Mutational analysis of a nanobody designed against a Lactobacillaceae cysteine desulfurase

Cysteine desulfurase target: MAFQKLVQVDGDSKSYEINAKIKKYSLLDLGFVKTNNGVYNLERSLDPTSPYNQGIKLKVSVSKDLDGLKMSTVTGNGLRAVNIFKREEDQPLVEQYHYLLNSLIDREVLKVHA

Starting nanobody: EVQLQASGGGLVQAGGSLRLSCAASRSVSSFYGTGWYRQAPGKQRELVASITAFGRTKYPDSVKGRFAISRDNAENTVYLQMNSLKPEDTAVYYCNTIYGLNREFWGQGTQVTVSS

Predicted starting complex, target first:
């Protein structure tokens, strides 16, 4: 999956982009990990009380120049994308997904595309 | 920082009830998730109840129908109501919360002892 300026997670009705005010220190404070290639990666389970890293996760990547975004909801092992918006029983995952994205928006990492 | 203080443990007869309290230094409605865990001697710590910012709750089968988690936003406190207690519920109980994306916090444990 390539970095994009505008990302819509499969099944989501909203699109997101990197906030122009983004700061590297905010990414590190939020728990992003910088790779040797300079990419910033975040993975968070949508079940915050799981004692193991099982279940569906949100993955977010920000390019080294802070202008490219990857974002997806994936299986616990990270190998396959999952559409959390199609089943009613997945509504709790959608709620936690929005909590995490709102946190990124509050810290001026992302913004909603109008 | 988030500080958590768990209380309300004690000795109770089988079939009895206790209510545990987890007082927080921040608004409990802002937590990504809050859970109660227990650990008996020689066993792994296990989740017994959880509540999200949106009020959704989850329980393992071993306590479902007997335990109820709730929150009181005015008191910044999360409660665990434990009914129909059994000797196997004897453990140290801990509350835990995740605030924001990556901030995990634990309270000190409170002992619950259920006698037959």
């Amino acid at each position: 999956m390539a970095f994009q300026k505008l990302v819509q997670v499969d099944g989501d009705s909203k699109s997101y982009e990197i906030n122009a005010k983004i700061k590297k220190y905010s990414l590190l404070d939020l728990g992003f990990v910088k790779t040797n290639n300079g990419v910033y990666n975040l993975e968070r389970s949508l079940d915050p009380t799981s004692p193991y890293n099982q279940g569906i996760k949100l993955k977010v990547s920000v390019s080294k120049d802070l202008d490219g975004l990857k974002m997806s909801t994936v299986t616990g092992n990270g190998l396959r994308a999952v559409n959390i918006f199609k089943r009613e029983e997945d509504q709790p995952l959608v709620e936690q997904y929005h909590y995490l994205l709102n946190s990124l928006i509050d810290r001026e990492v992302l913004k909603v595309h109008a | 920082e988030v500080q958590l203080q768990a209380s309300g443990g004690g000795l109770v007869q089988a079939g009895g009830s206790l209510r545990l309290s987890c007082a927080a230094s921040r608004s409990v409605s802002s937590f990504y998730g809050t859970g109660w865990y227990r650990q008996a001697p020689g066993k792994q710590r296990e989740l017994v109840a959880s509540i999200t910012a949106f009020g959704r709750t989850k329980y393992p089968d071993s306590v479902k129908g007997r335990f109820a988690i709730s929150r009181d936003n005015a008191e910044n406190t999360v409660y665990l109501q434990m009914n129909s207690l059994k000797p196997e519920d004897t453990a140290v109980y801990y509350c835990n919360t995740i605030y924001g994306l990556n901030r995990e916090f634990w309270g000190q444990g409170t002992q619950v002892t259920v006698s037959s």

The site comprised a target loop around Asp47, Pro48 and Thr49, a helical face from Pro92 to Leu104, and nearby Leu30, Arg44 and Ser45. The binder met it with all three complementarity-determining regions (CDRs) and some framework residues. Numbering was sequential along each chain and followed no antibody scheme. All structures and binding outcomes were predictions from scored models, and none was measured.

1. The first variant changed binder phenylalanine 54 to tyrosine in CDR2, where the ring had packed on target Glu95 and Tyr99. The mutation was predicted to diminish binding and was dropped. No reliable pose emerged, so a poor fit for the added hydroxyl was only a conjecture.

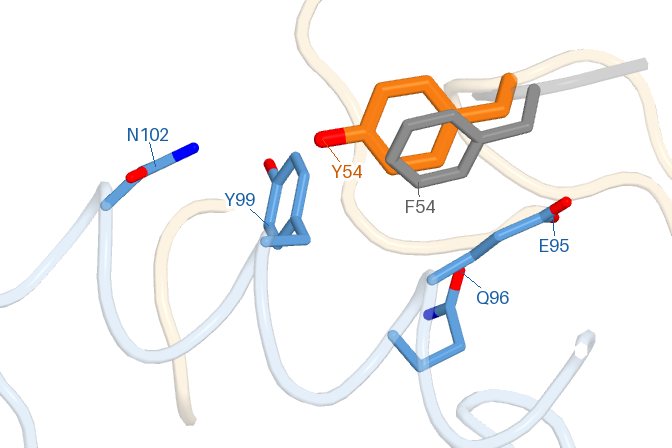
Phenylalanine 54 to tyrosine near target Glu95 and Tyr99, with the old side chain gray, the new one orange and target residues blue. Dashes in these pictures mark polar contacts in a single prediction; some don't hold up in repeat predictions, and the text doesn't count them.

2. This variant combined binder tyrosine 32 to serine, tyrosine 99 to glutamine and leucine 101 to tyrosine. Tyr32 (CDR1) had hydrogen-bonded to the target's Ser45 backbone and packed on its Pro48, Gln96, Tyr99 and Leu100. In CDR3, Tyr99 had grazed target Tyr99, while Leu101 had lain against target Leu30, Leu100, Ser103 and Leu104. Predicted affinity was far lower. The placement was uncertain, and disturbing two extensive contacts at once probably contributed.

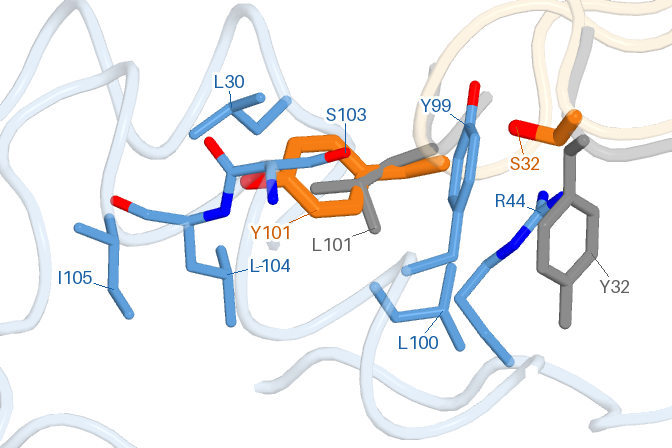
Tyrosine 32 to serine and leucine 101 to tyrosine, overlaid on the earlier pose near target Leu30, Tyr99 and Leu100.

3. Binder glycine 100, whose backbone hydrogen-bonded to target Tyr99, was mutated to tryptophan in CDR3. The variant was greatly inferior by the score. It could not be docked convincingly, perhaps because the rigid indole crowded the target helix.

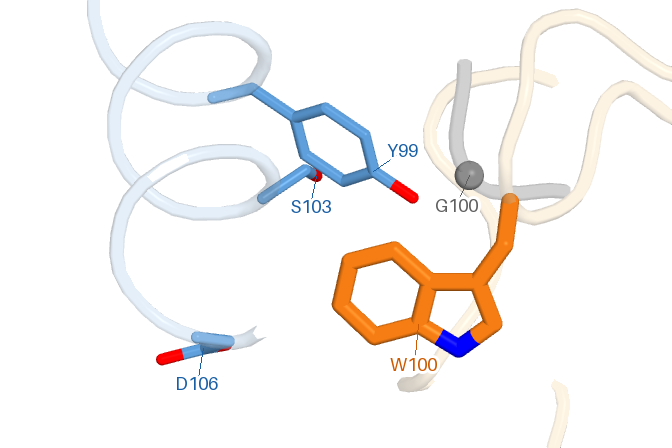
Glycine 100 to tryptophan, overlaid on the earlier pose near target Tyr99 and Ser103.

4. Mutating binder tyrosine 32 to arginine replaced the ring that spanned the target's loop and helix. This was predicted to boost binding and gave the best design so far. Arg32 kept the bond to the target's Ser45 backbone and most of the packing, and its side chain hydrogen-bonded to target Gln96. A long stem ending in several hydrogen-bond donors apparently suited this partly polar gap.

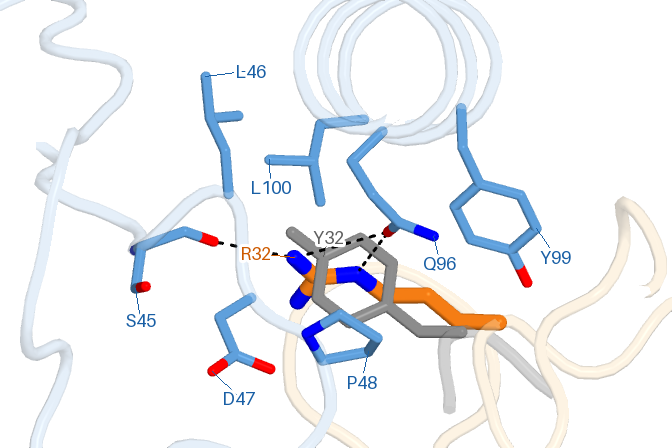
Tyrosine 32 to arginine among target Ser45, Pro48, Gln96, Tyr99 and Leu100.

5. With Arg32 retained, binder phenylalanine 54 to tyrosine, arginine 56 to threonine and lysine 58 to tyrosine were combined in CDR2. Phe54 had rested on the target helix, while Arg56 and Lys58 had formed salt bridges with target Glu95 and Asp47, respectively. Predicted affinity was much lower, and no dependable pose was found. Tyr54 had already fared poorly alone, and removing both positive charges may have added to the cost.

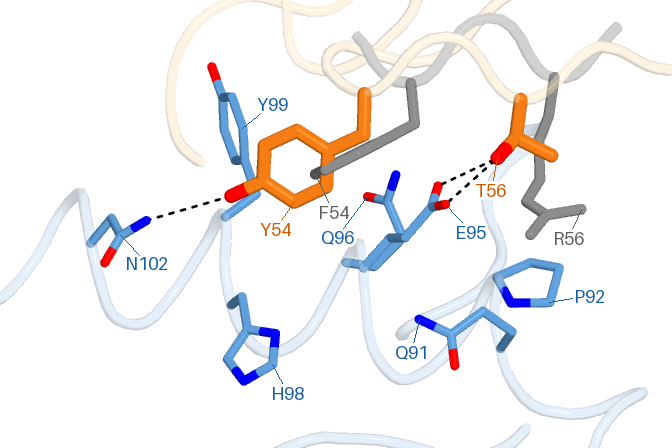
Phenylalanine 54 to tyrosine and arginine 56 to threonine near target Pro92, Glu95 and Tyr99.

6. Binder arginine 32 to valine removed the side chain linking target Ser45 and Gln96. The mutation was predicted to diminish binding sharply. The complex was poorly defined, but a short, nonpolar valine could presumably neither span the gap nor replace those hydrogen bonds.

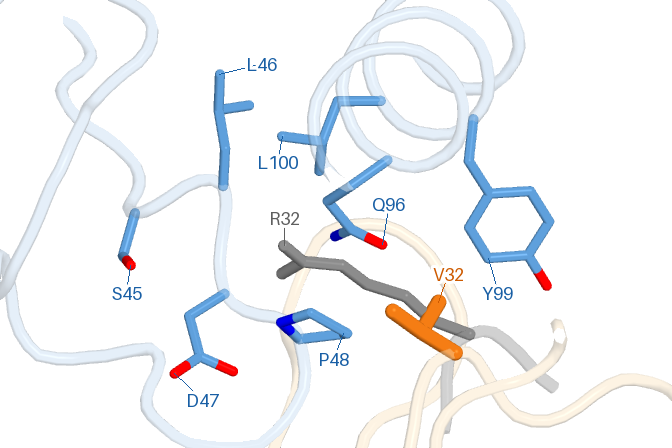
Arginine 32 to valine near target Ser45, Gln96 and Leu100.

7. In CDR1, binder glycine 33 to glutamine added a side chain where there had been only faint contact with target Pro48. The variant was superior by the score and was carried forward. Gln33 packed on target Pro48 and Thr49, and binder Ile98 also reached Pro48, suggesting that empty space beside the loop had been filled.

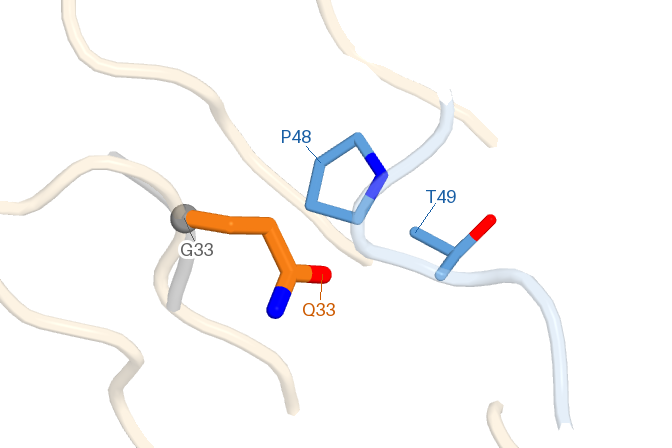
Glycine 33 to glutamine beside target Pro48 and Thr49.

8. Binder lysine 58 to tyrosine was next tested alone, removing a salt bridge to target Asp47 and a hydrogen bond to target Thr49. Predicted affinity was higher, making this the best design so far. Tyr58 packed on target Pro48 and Thr49. As neighboring contacts rearranged, binder Gln33 bonded to the target's Thr49 backbone and binder Ile98 met target Pro51. Covering this proline-rich loop with a ring seemed worth more than the charge pair.

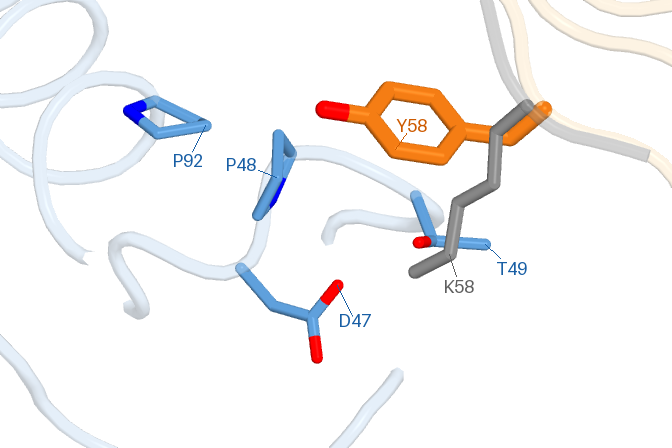
Lysine 58 to tyrosine near target Asp47, Pro48 and Thr49.

9. Binder glycine 100 to methionine revisited the position that bonded to target Tyr99 through its backbone. The score was essentially unchanged, and glycine stayed. Met100 kept that bond and packed on target Ser103 and Arg107, its flexibility perhaps allowing a fit denied to tryptophan. Binder Arg103 paired with target Asp29 but also approached the like-charged target Arg107, possibly cancelling any gain.

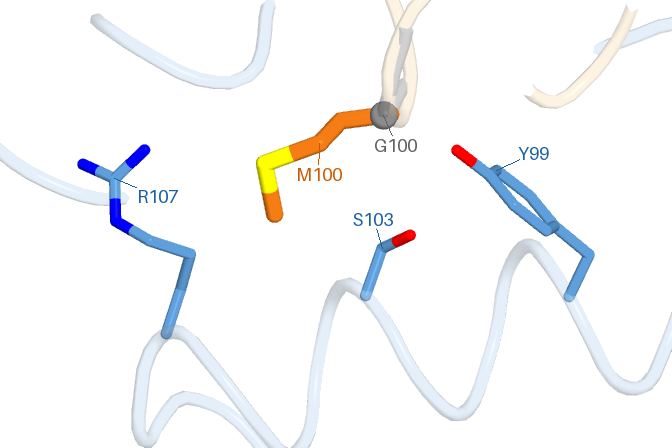
Glycine 100 to methionine near target Tyr99, Ser103 and Arg107.

10. Binder leucine 101 to phenylalanine enlarged the residue nestled among target Leu30, Leu42, Leu100, Ser103 and Leu104. The variant was inferior by the score. Phe101 touched the same residues and packed on target Arg44, but the backbone hydrogen bond to Arg44 was lost. The larger ring may have displaced CDR3.

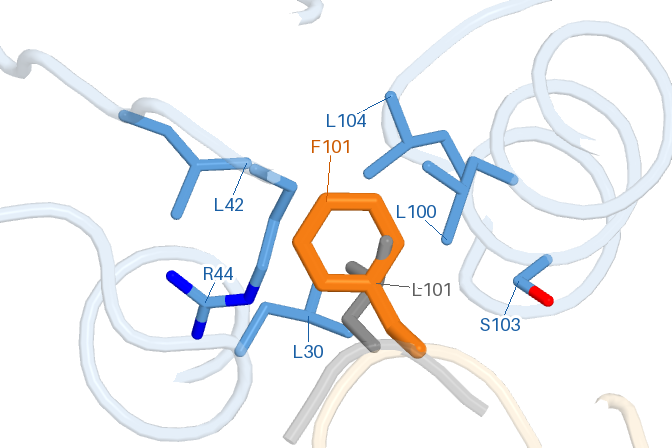
Leucine 101 to phenylalanine among target Leu30, Leu42, Arg44, Leu100 and Leu104.

11. Binder phenylalanine 31 to tyrosine, arginine 32 to lysine and alanine 53 to glycine were introduced together. Phe31 had brushed target Tyr99, Ala53 had packed on it, and Arg32 had linked target Ser45 and Gln96. Predicted affinity was far lower. Tyr31 remained peripheral, Gly53 made no stable contact, and Lys32 still bonded to Ser45 but lost the Gln96 bond and the packing on target Leu100. A weaker hold on the helix was plausible, though no single mutation could be blamed.

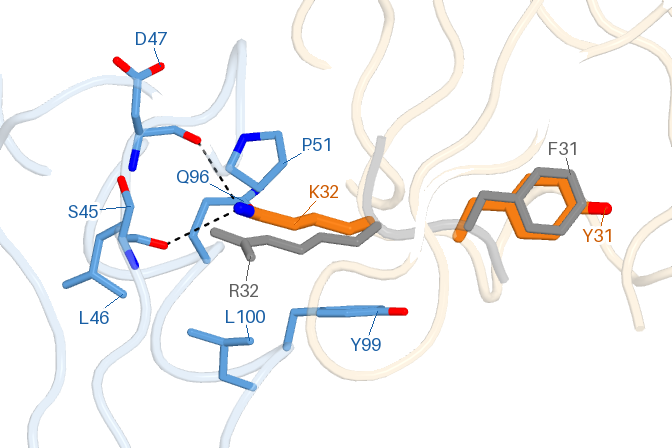
Arginine 32 to lysine and phenylalanine 31 to tyrosine near target Ser45, Gln96 and Tyr99.

12. The next variant carried binder alanine 53 to phenylalanine, phenylalanine 54 to isoleucine and glutamate 104 to leucine. The original residues had contacted target Tyr99, Glu95 and Tyr52, respectively, the last by a hydrogen bond. The combination was predicted to boost binding, and all three were kept. Phe53 covered target Glu95 and Tyr99, Ile54 stayed on Glu95, and Leu104 made only light contact. Binder framework residues Tyr37 and Trp106 now packed on target Tyr52, and binder Asn102 bonded to the target's Leu30 backbone. Broader packing probably helped, but the contributions were not separable.

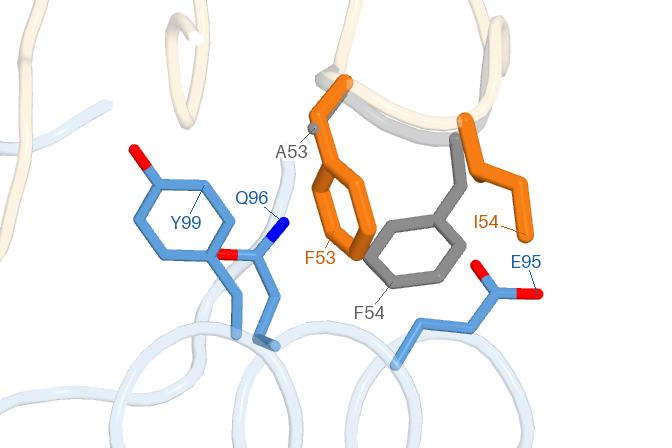
Alanine 53 to phenylalanine and phenylalanine 54 to isoleucine near target Glu95 and Tyr99.

13. Binder arginine 32 to tryptophan, isoleucine 98 to tryptophan and glycine 100 to asparagine altered the residues contacting target Ser45, Pro51 and Tyr99, respectively. By the score, this variant was far inferior. No credible pose resulted; two added indoles may have overfilled the interface.

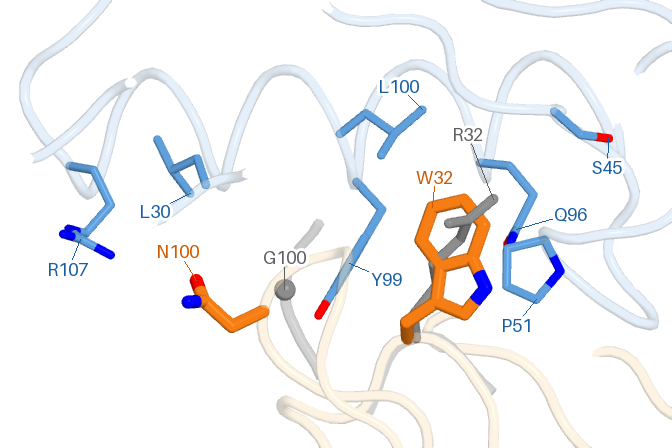
Arginine 32 to tryptophan and glycine 100 to asparagine near target Ser45, Gln96 and Tyr99.

14. Binder serine 30 to phenylalanine changed a CDR1 residue whose backbone hydrogen-bonded to target Tyr99. Predicted affinity was about the same, so serine remained. The bond persisted and the ring found no partner, suggesting that this side chain mattered little, although binder Asn102 lost its bond to target Leu30.

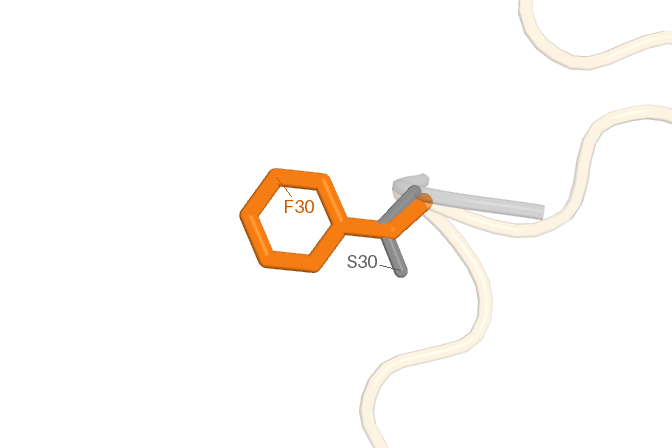
Serine 30 to phenylalanine, with no target residue near enough to be drawn.

15. Binder arginine 32 to valine was repeated in the best design so far, where Arg32 still joined target Ser45 and Gln96. It was again predicted to diminish binding severely, leaving no trustworthy pose. The contacts gained since variant 6 apparently could not compensate.

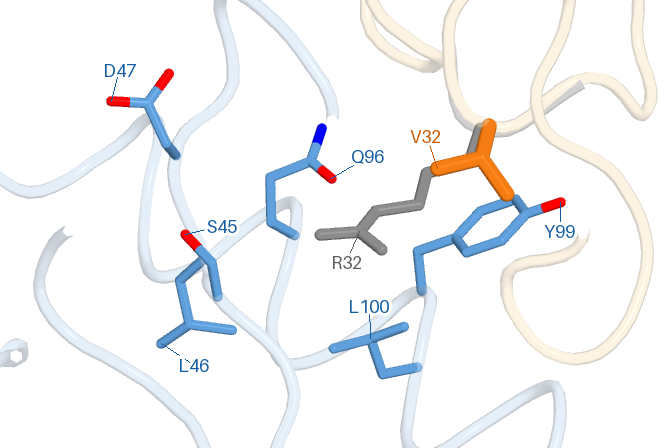
Arginine 32 to valine, overlaid on the earlier pose near target Ser45, Gln96 and Leu100.

16. Binder isoleucine 54, which packed on target Glu95, was mutated to proline. Predicted affinity was much lower. Pro54 still touched Glu95, so the contacts did not explain the result; proline may have strained the CDR2 backbone.

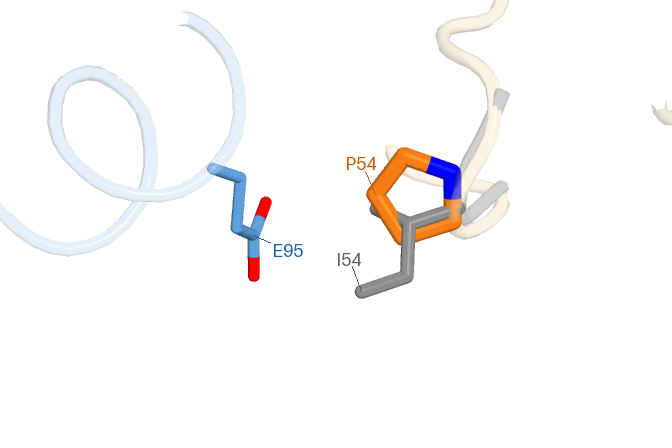
Isoleucine 54 to proline beside target Glu95.

17. This variant combined binder glutamine 33 to alanine, arginine 56 to threonine and asparagine 102 to glycine. Gln33 had bonded to the target backbone at Pro48 and Thr49, and Asn102 at Asp29 and Leu30, while Arg56 had paired with target Glu95. The set was greatly inferior by the score. All three smaller residues scarcely reached the target, and framework packing on target Tyr52 disappeared. The combined loss of polar anchors was the likely cause.

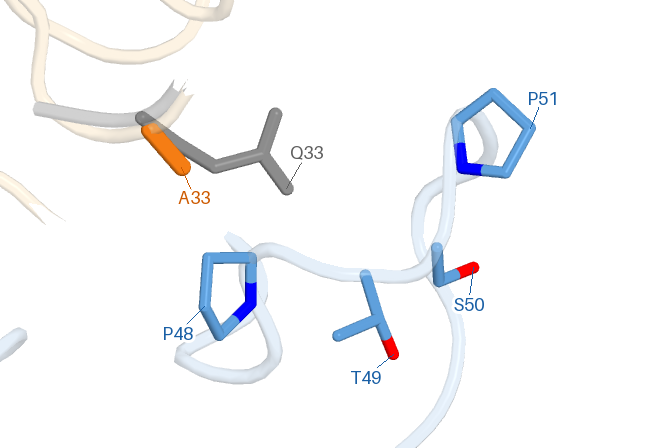
Glutamine 33 to alanine near target Pro48 and Thr49.

18. Binder tyrosine 99 to glycine removed a ring that only skimmed target Tyr99. The mutation was predicted to diminish binding. Its own contact remained marginal, but binder Leu101 lost its packing on target Leu42 and Leu100 and its bond to target Arg44. The tyrosine may therefore have held CDR3 in shape.

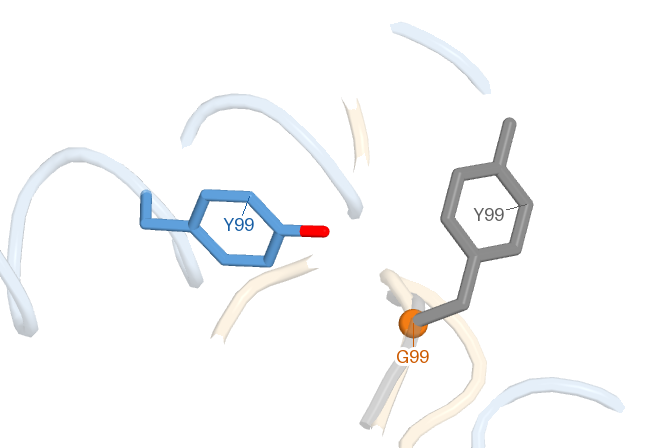
Binder tyrosine 99 to glycine near target Tyr99.

19. Binder arginine 32 to isoleucine, serine 50 to aspartate and isoleucine 98 to serine were tested together. Arg32 had bonded to target Ser45 and Gln96, Ser50 (CDR2) had bonded to the target's Thr49 backbone, and Ile98 had packed on target Pro51. Predicted affinity was far lower, with no well-defined pose. Isoleucine may have shared valine's shortcomings at position 32, although the other mutations could also have contributed.

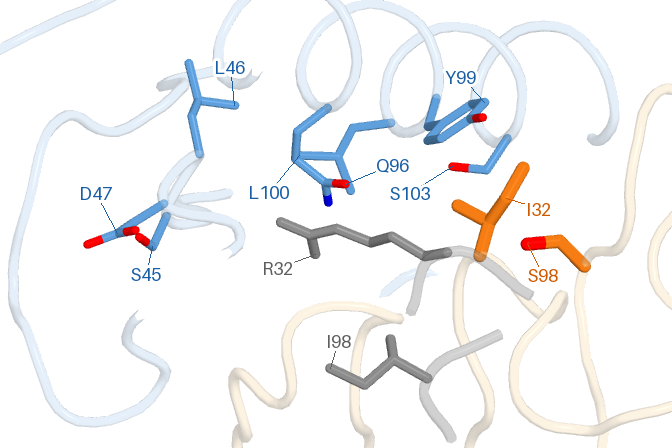
Arginine 32 to isoleucine and isoleucine 98 to serine near target Ser45, Gln96 and Leu100.

Variant 12 was the best design overall, with a confidently modeled interface and far higher predicted affinity than the start. It carried binder Arg32, Gln33, Phe53, Ile54, Tyr58 and Leu104.

Final nanobody: EVQLQASGGGLVQAGGSLRLSCAASRSVSSFRQTGWYRQAPGKQRELVASITFIGRTYYPDSVKGRFAISRDNAENTVYLQMNSLKPEDTAVYYCNTIYGLNRLFWGQGTQVTVSS

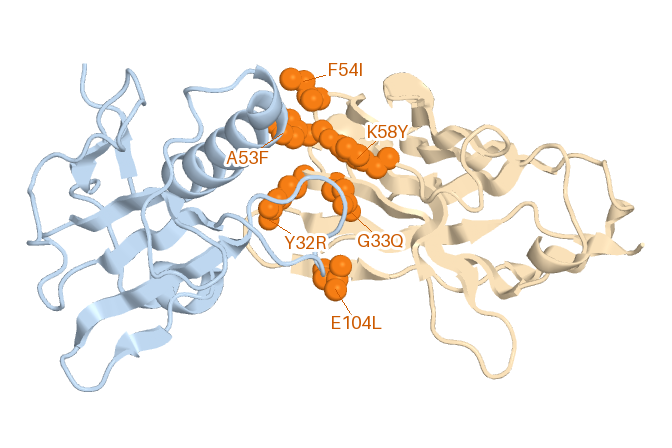
The final complex, with the target pale blue, the binder pale orange and side chains that differ from the start as orange spheres.

Against this target, the predictions favored a long hydrogen-bond donor at binder position 32, with arginine best linking target Ser45 and Gln96. They favored covering the target's Pro48–Thr49 loop with glutamine at 33 and tyrosine at 58, even at the cost of a salt bridge. Leucine at binder 101 suited the target's leucine cluster. Along the target helix, the best design placed an aromatic residue at 53, a hydrophobic one at 54 and arginine at 56 against Glu95, while binder Asn102 bonded to the target backbone at Asp29 and Leu30; these were tested mainly in combination.

Extra bulk at binder 30, or methionine at 100, brought no predicted gain. The predictions argued against valine at binder 32, tyrosine or proline at 54, tryptophan at 100, phenylalanine at 101 and shortening several polar anchors together. They also disfavored stripping the side chain from binder Tyr99, which hardly met the target but appeared to support the loop that did.